Student: What surface does this minibinder cover on its target, a putative HK97 gp10 family phage protein from Peptoniphilus?

The target sequence is MSIRIDMSKLEDFEKSLGEFKDTLGNVMEEAIKEIALRELRSVKKLTPVDTGTLRRSWYVGDIKRKGLEVEVTIYNNTNYGNYVEFGHRTRDHKKWVPGKFMLTISEKQIEKEIEKIVDRHLEEAFKGL

The starting binder is SELLRRLAKYMARALRIEGGVGAPVTFRATVSPETLKKAEELFAEMFEEEEEEEEEEEEEEEQ

Co-folded model of the target and the binder:
Amino acid sequence: MSIRIDMSKLEDFEKSLGEFKDTLGNVMEEAIKEIALRELRSVKKLTPVDTGTLRRSWYVGDIKRKGLEVEVTIYNNTNYGNYVEFGHRTRDHKKWVPGKFMLTISEKQIEKEIEKIVDRHLEEAFKGL
Amino acid sequence: SELLRRLAKYMARALRIEGGVGAPVTFRATVSPETLKKAEELFAEMFEEEEEEEEEEEEEEEQ
């Protein structure tokens, strides 16, 4: 089917395109909410139990949305999370304590799910009922 | 729904993860101009298919 040029059809197309873009924004917001919650659960599971304060200090920040741009932050309220994540030397500089990489690992695991999560939210948004 | 799966593939490429422990980890979704153009092309395909269906049904129904 070729695209027909008609002023009324152009107006219908642009209206429908606007609604489509609005729906895409909503889908991305819902997808990023799910991704953030999954990341939070995963990083908590990977955080060592003997660092219970660190494990309890993971948070999901507010979602920031501007049009089709959506952002959410996962953060930790402790000042030693980087040392646990990446490893560190002892204070006397004689030994290396290996990192746990709980955030790094959880991020890689979530990256494998992003397309599926977005796809599910797109299907929900456009199938309606 | 195959068009929606193609769209999901392009939209997922817009998601970026930034940060680390002690610095905020950021999940950021932005639609690049390239991704938006591809999404609009897919929408045009979907709109054309819907227009054909609506032309067949508009003689009986409104909206």
């Amino acid at each position: 089917m070729s695209i027909r040029i008609d002023m009324s059809k152009l107006e219908d197309f642009e209206k429908s395109l606007g609604e489509f873009k609005d729906t895409l924004g909503n889908v991305m917001e819902e997808a990023i909410k799910e991704i953030a919650l999954r990341e939070l659960r995963s990083v908590k599971k990977l955080t060592p139990v003997d660092t219970g304060t660190l494990r309890r200090s993971w948070y999901v920040g507010d979602i920031k949305r501007k049009g089709l741009e959506v952002e959410v932050t996962i953060y930790n309220n402790t000042n030693y999370g980087n040392y646990v994540e990446f490893g560190h030397r002892t204070r006397d500089h004689k030994k290396w304590v290996p990192g746990k990489f709980m955030l790094t690992i959880s991020e890689k695991q979530i990256e494998k799910e992003i397309e599926k999560i977005v796809d599910r939210h797109l299907e929900e948004a456009f199938k309606g009922l | 729904s195959e068009l929606l799966r193609r769209l999901a593939k392009y939209m997922a490429r817009a998601l970026r993860i930034e940060g680390g422990v002690g610095a905020p980890v950021t999940f950021r979704a932005t639609v690049s101009p390239e991704t938006l153009k591809k999404a609009e092309e897919l929408f045009a395909e979907m709109f054309e298919e819907e227009e054909e269906e609506e032309e067949e049904e508009e003689e009986e129904e409104e909206q």

Tutor: The site spans several helices, rich in hydrophobic residues and glutamates, and the edge of a beta sheet. All structures and binding effects here are computed, not measured. The starting binder has no reliably predicted position on the target.

Student: What do L7I in the binder's first helix and A29M in its second strand do?

Tutor: Predicted binding is about the same, so the start remains the current lead. In the mutant, I7 touches target F20, and M29 makes a backbone hydrogen bond with target V70.

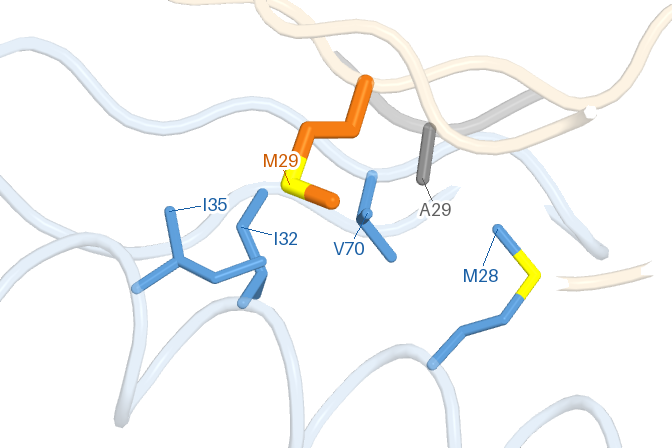
Binder A29M, with the old side chain in gray, the new in orange, and target M28, I32, I35 and V70 in blue. These views use one predicted model apiece and draw its polar contacts as dashes; some don't hold up in repeat predictions, and the text doesn't count them.

Student: And P24A in the second strand with E40N in the second helix?

Tutor: This is a better predicted binder and becomes the current lead. A24 rests against target Y75, while N40 only grazes target L17 and K21. Alanine generally fits a regular strand more easily than proline does, but this pair cannot tell us how much each mutation contributes.

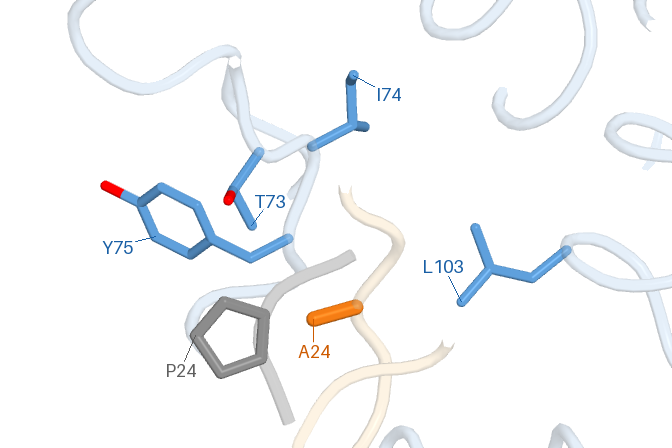
Binder P24A beside target T73, I74, Y75 and L103.

Student: What about F43Y in the second helix?

Tutor: It is predicted to stabilize the complex and is carried forward. Tyrosine keeps phenylalanine's contacts with target F13, S16, L17 and F20 and adds a hydrogen bond to S16. The likely benefit is a polar link gained without giving up aromatic packing.

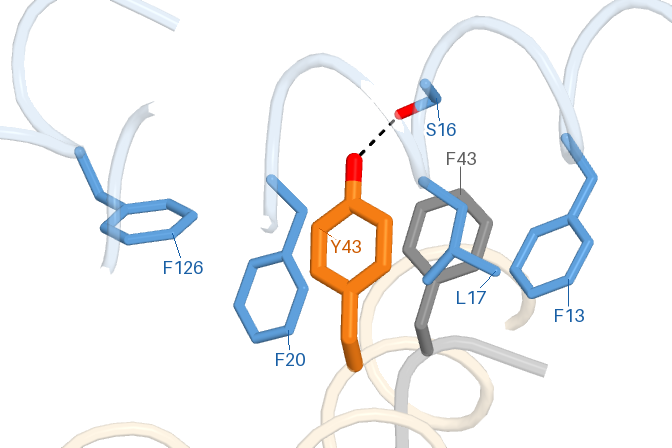
Binder F43Y with target F13, S16, L17, F20 and F126.

Student: How do N40L and M46F, in that same helix, fare?

Tutor: The mutant is expected to be a weaker binder, so neither is kept. L40 reaches target F20 as well as L17, and F46 just brushes target L129, where methionine had no lasting partner. However, binder Y43 loses target L17 and binder A44 loses target F13, so the helix may sit less well.

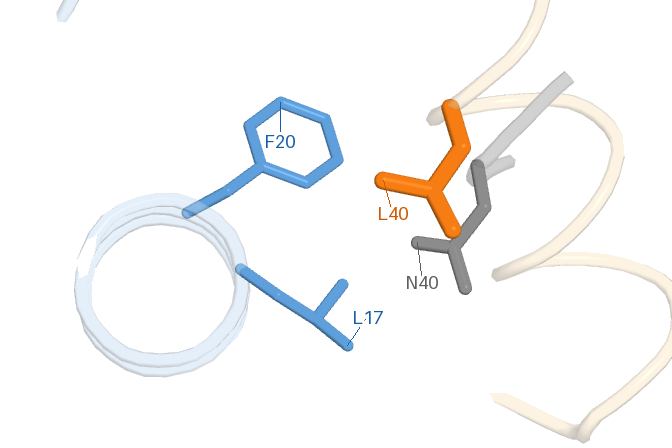
Binder N40L near target L17 and F20.

Student: What happens with F27H in the second strand plus N40H?

Tutor: That is a far poorer predicted binder and is dropped. It can no longer be placed on the target with confidence. F27 lay among target I35, E39, V72, I74 and I110, a mostly nonpolar patch that probably suits polar histidine badly, though N40H may share the blame.

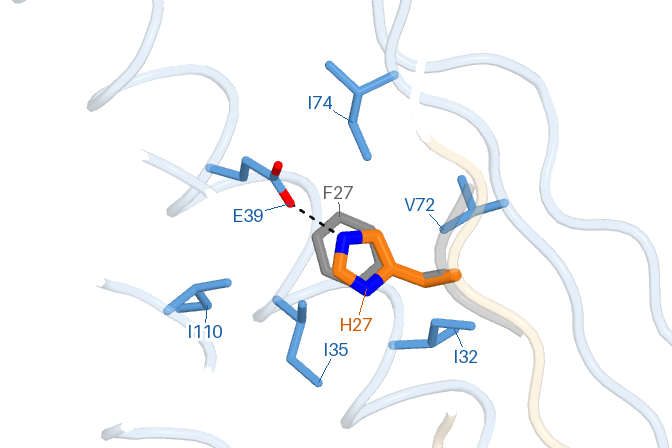
Binder F27H with target I32, I35, E39, V72, I74 and I110.

Student: And A23L, in the loop before the second strand?

Tutor: It is predicted to destabilize the complex, and the current lead stands. Leucine keeps alanine's backbone bond to target N76 and contact with G81, adding packing against W58, E85 and L103. But the hydrogen bond to target N82 goes, as do some contacts elsewhere, including binder V25 with target E39. Those losses may outweigh the gains.

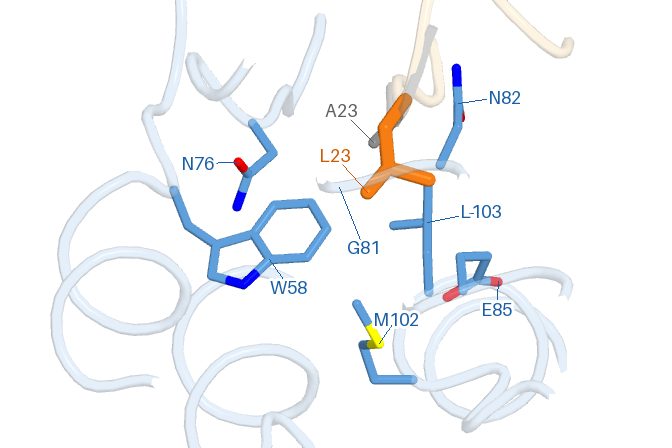
Binder A23L among target W58, N76, G81, N82, E85 and L103.

Student: What does N40E, restoring the original glutamate, do?

Tutor: It gives a poorer predicted binder, so asparagine stays. Glutamate still touches target L17 and adds a salt bridge to K21, while binder L4 and K9 lose target E123 and E115, respectively. A new charge pair need not improve the interface as a whole.

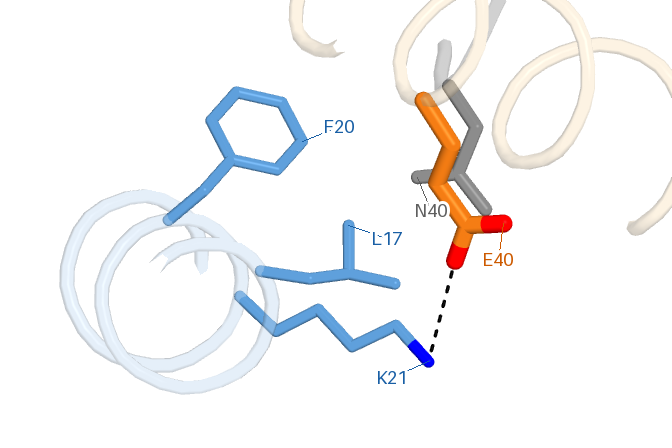
Binder N40E beside target L17, F20 and K21.

Student: How about A29K in the second strand?

Tutor: A much weaker binder is expected, and the mutation is discarded. A29 was hydrogen bonded to the backbone of target V70, whereas the mutant has no dependable placement. A long, charged side chain is probably hard to fit beside this hydrophobic part of the target.

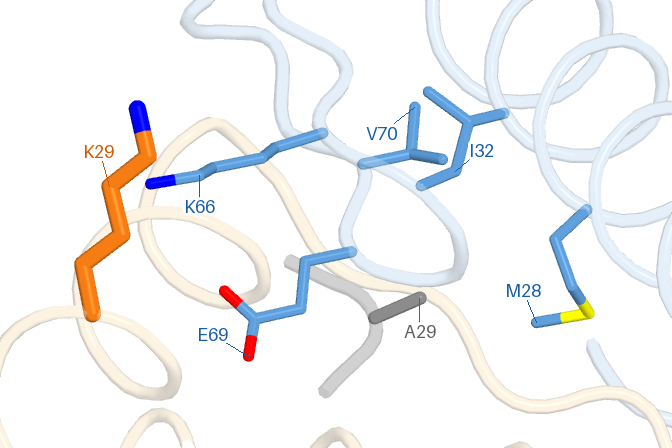
Binder A29K, overlaid on the earlier design's pose, with target M28, I32, K66, E69 and V70.

Student: What if L7I and A23L come together?

Tutor: Together they are predicted to stabilize the complex, and both enter the current lead. I7 touches target F20 and L122 just as leucine did, and L23 again spreads over target W58, N76, G81, E85 and L103. Binder L4 gains target L122, and binder A12 gains target V118. Since A23L alone was unfavorable, L7I makes the difference in this setting, perhaps by adjusting how the first helix sits.

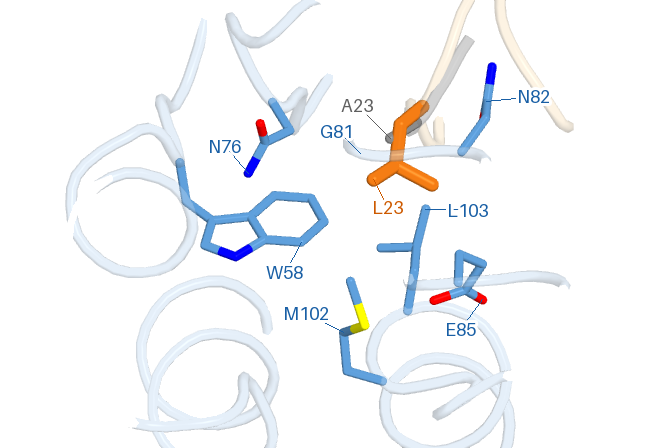
Binder A23L with target W58, N76, G81, E85, M102 and L103.

Student: And N40E on this background?

Tutor: It is a far poorer predicted binder, so N40 is retained. The salt bridge to target K21 forms again alongside the L17 contact, but binder A12, L15 and F47 lose target V118, I35 and S16, respectively. The bridge may come at the cost of packing elsewhere.

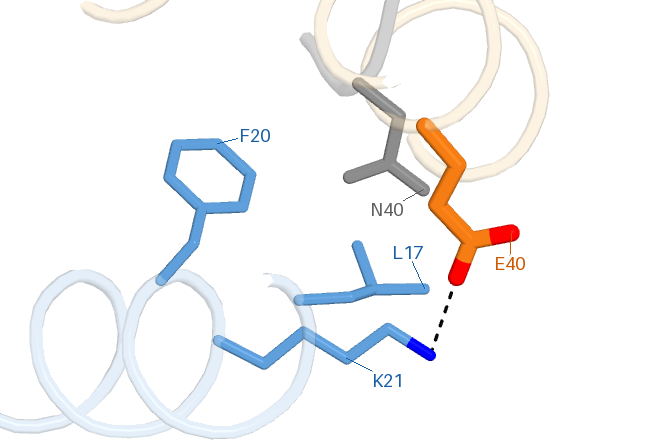
Binder N40E near target L17, F20 and K21.

Student: What does V25R in the second strand do?

Tutor: It is predicted to destabilize the complex greatly and is not kept. Arginine preserves the backbone bond to target I74 and the contact with L103, and turns valine's packing against E107 into a salt bridge. Meanwhile binder L15 loses target M28 and I35, suggesting that the longer side chain disturbs the hydrophobic center.

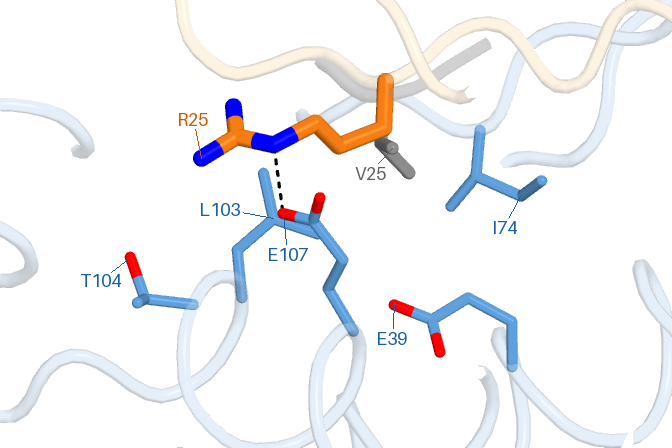
Binder V25R with target E39, I74, L103, T104 and E107.

Student: How about I17M in the first strand with A39F in the second helix?

Tutor: This mutant is expected to bind more weakly, leaving the current lead unchanged. M17 keeps isoleucine's contacts with target E107 and E111 but misses I114. F39 meets target L24, whereas alanine met F20. Either change could be responsible.

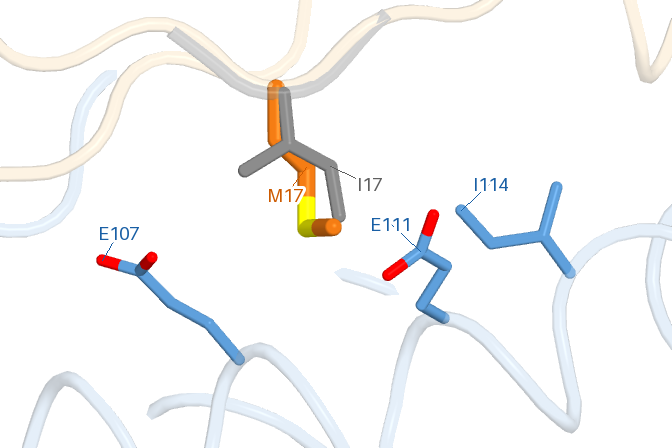
Binder I17M beside target E107, E111 and I114.

Student: And A29M by itself?

Tutor: It makes a much poorer predicted binder, so alanine stays. Methionine holds the backbone bond to target V70 and reaches target M28, but binder L15 loses target M28 and I32. The two side chains may compete for space. A29M showed no such cost when paired with L7I at the start, but that starting design had no settled fit to disturb.

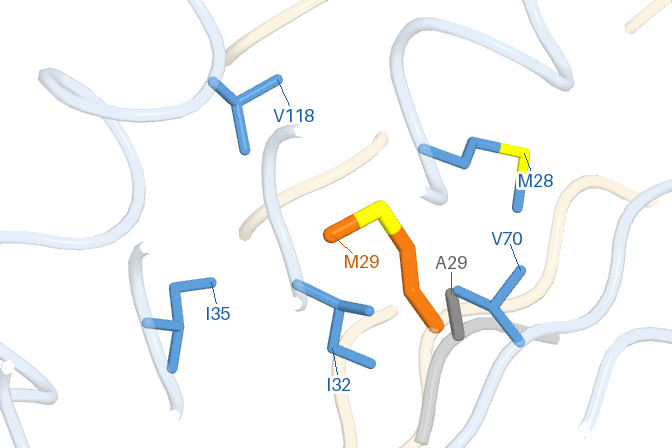
Binder A29M among target M28, I32, I35, V70 and V118.

Student: What comes of M11E in the first helix with L23A?

Tutor: The pair is predicted to destabilize the complex severely and is set aside. M11 lay against target L24 and M28, whereas glutamate finds no consistent partner. A23 keeps only the backbone bond to target N76, and the binder shifts position. Both mutations remove hydrophobic packing, so their effects cannot be separated.

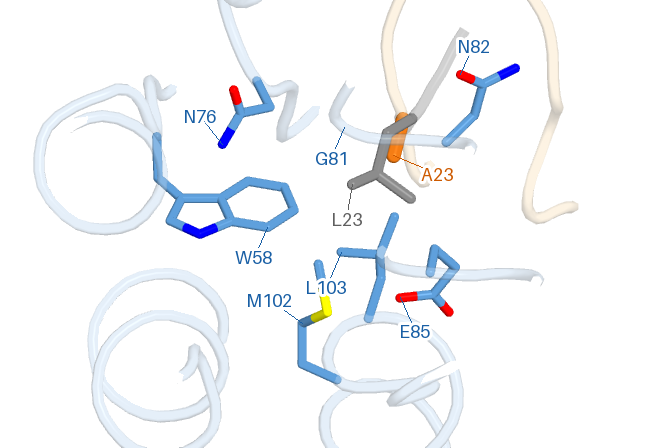
Binder L23A with target W58, N76, G81, E85 and L103.

Student: And L4I in the first helix with L15V in the first strand?

Tutor: A weaker binder is expected, and neither carries forward. I4 keeps leucine's contacts with target L122, E123 and F126. V15 touches only target I114, whereas leucine also reached M28, I32 and I35. That points to the shorter valine, although it is not tested alone.

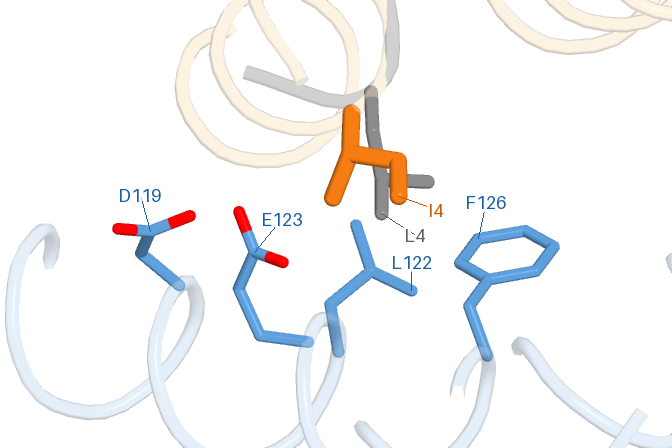
Binder L4I beside target D119, L122, E123 and F126.

Student: What about R5A in the first helix?

Tutor: Predicted binding is essentially unchanged, and the current lead keeps arginine. Either residue only skims target D119, so this side chain seems to contribute little to the interface.

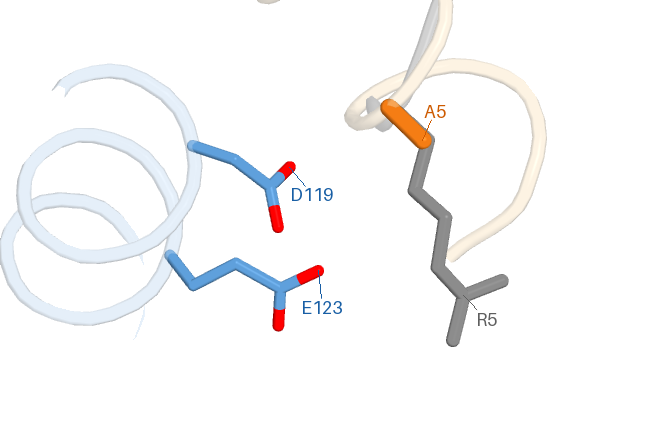
Binder R5A near target D119 and E123.

Student: How does L15F in the first strand fare?

Tutor: It is expected to be a stronger binder and becomes the current lead. Phenylalanine retains leucine's contacts with target M28, I32, I35 and I114 and adds V70 and V118. The larger ring probably fills this hydrophobic pocket more completely.

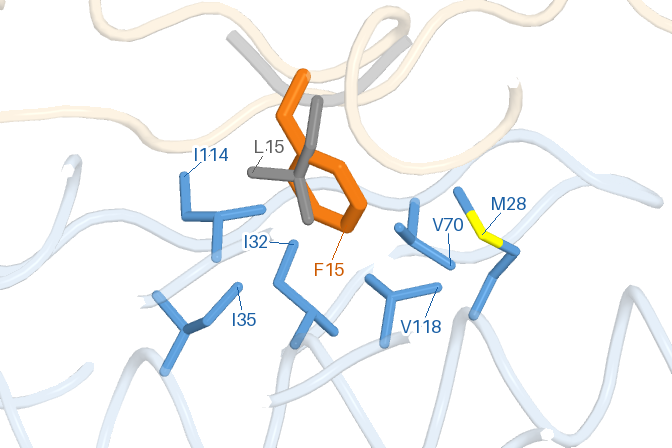
Binder L15F among target M28, I32, I35, V70, I114 and V118.

Student: And A29M combined with N40E?

Tutor: That mutant is a far poorer predicted binder and is rejected. M29 adds packing against target M28 and V70, and E40 bridges to target K21. Yet binder K9 loses target E115, and binder A12 loses target I114 and V118. As with each mutation alone, local gains accompany losses elsewhere.

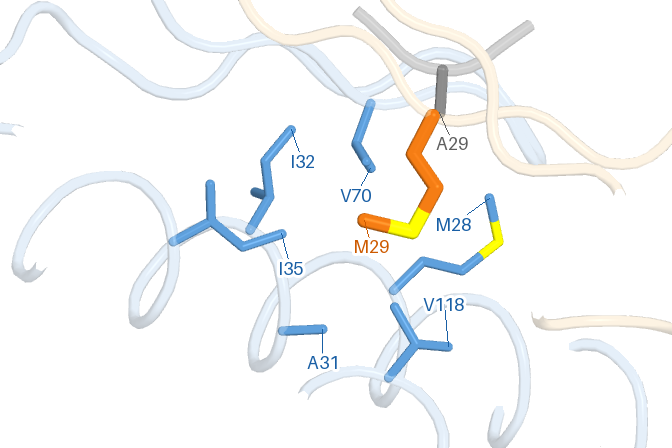
Binder A29M with target M28, A31, I32, I35, V70 and V118.

Student: Which design is best overall?

Tutor: The one carrying L7I, L15F, A23L, P24A, E40N and F43Y. It is a far better predicted binder than the start, with a confidently modelled interface.

Its sequence is SELLRRIAKYMARAFRIEGGVGLAVTFRATVSPETLKKANELYAEMFEEEEEEEEEEEEEEEQ

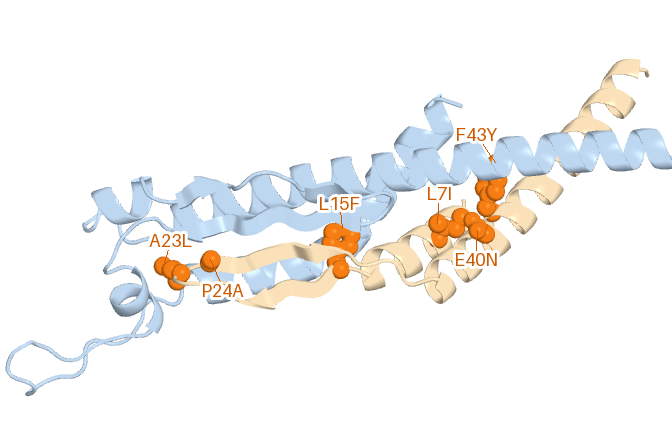
The final complex, with the target in pale blue, the binder in pale orange, and side chains that differ from the start as orange spheres.

Student: So what does this target want from a binder?

Tutor: The predictions favor backbone pairing flanked by hydrophobic packing. Binder residues 23, 25, 27 and 29 hydrogen bond to target N76, I74, V72 and V70. Beside them, binder F15 and F27 put aromatic rings against target I35 and its neighbors, while compact V25 and small A29 appear to leave the room needed.

In the binder's first helix, nonpolar L4, I7 and M11 cover target F20, L24, M28, L122 and F126, and leucine at binder position 23 is favored when paired with I7. The second helix does best with Y43, which both packs and hydrogen bonds to target S16, and with neutral N40.

The models argue against long side chains at binder position 29, arginine at 25 and glutamate at 40. Less certainly, because those mutations came in pairs, they disfavor polar residues at 11 or 27 and a smaller one at 15. Above all, they favor preserving the hydrophobic center over adding a salt bridge.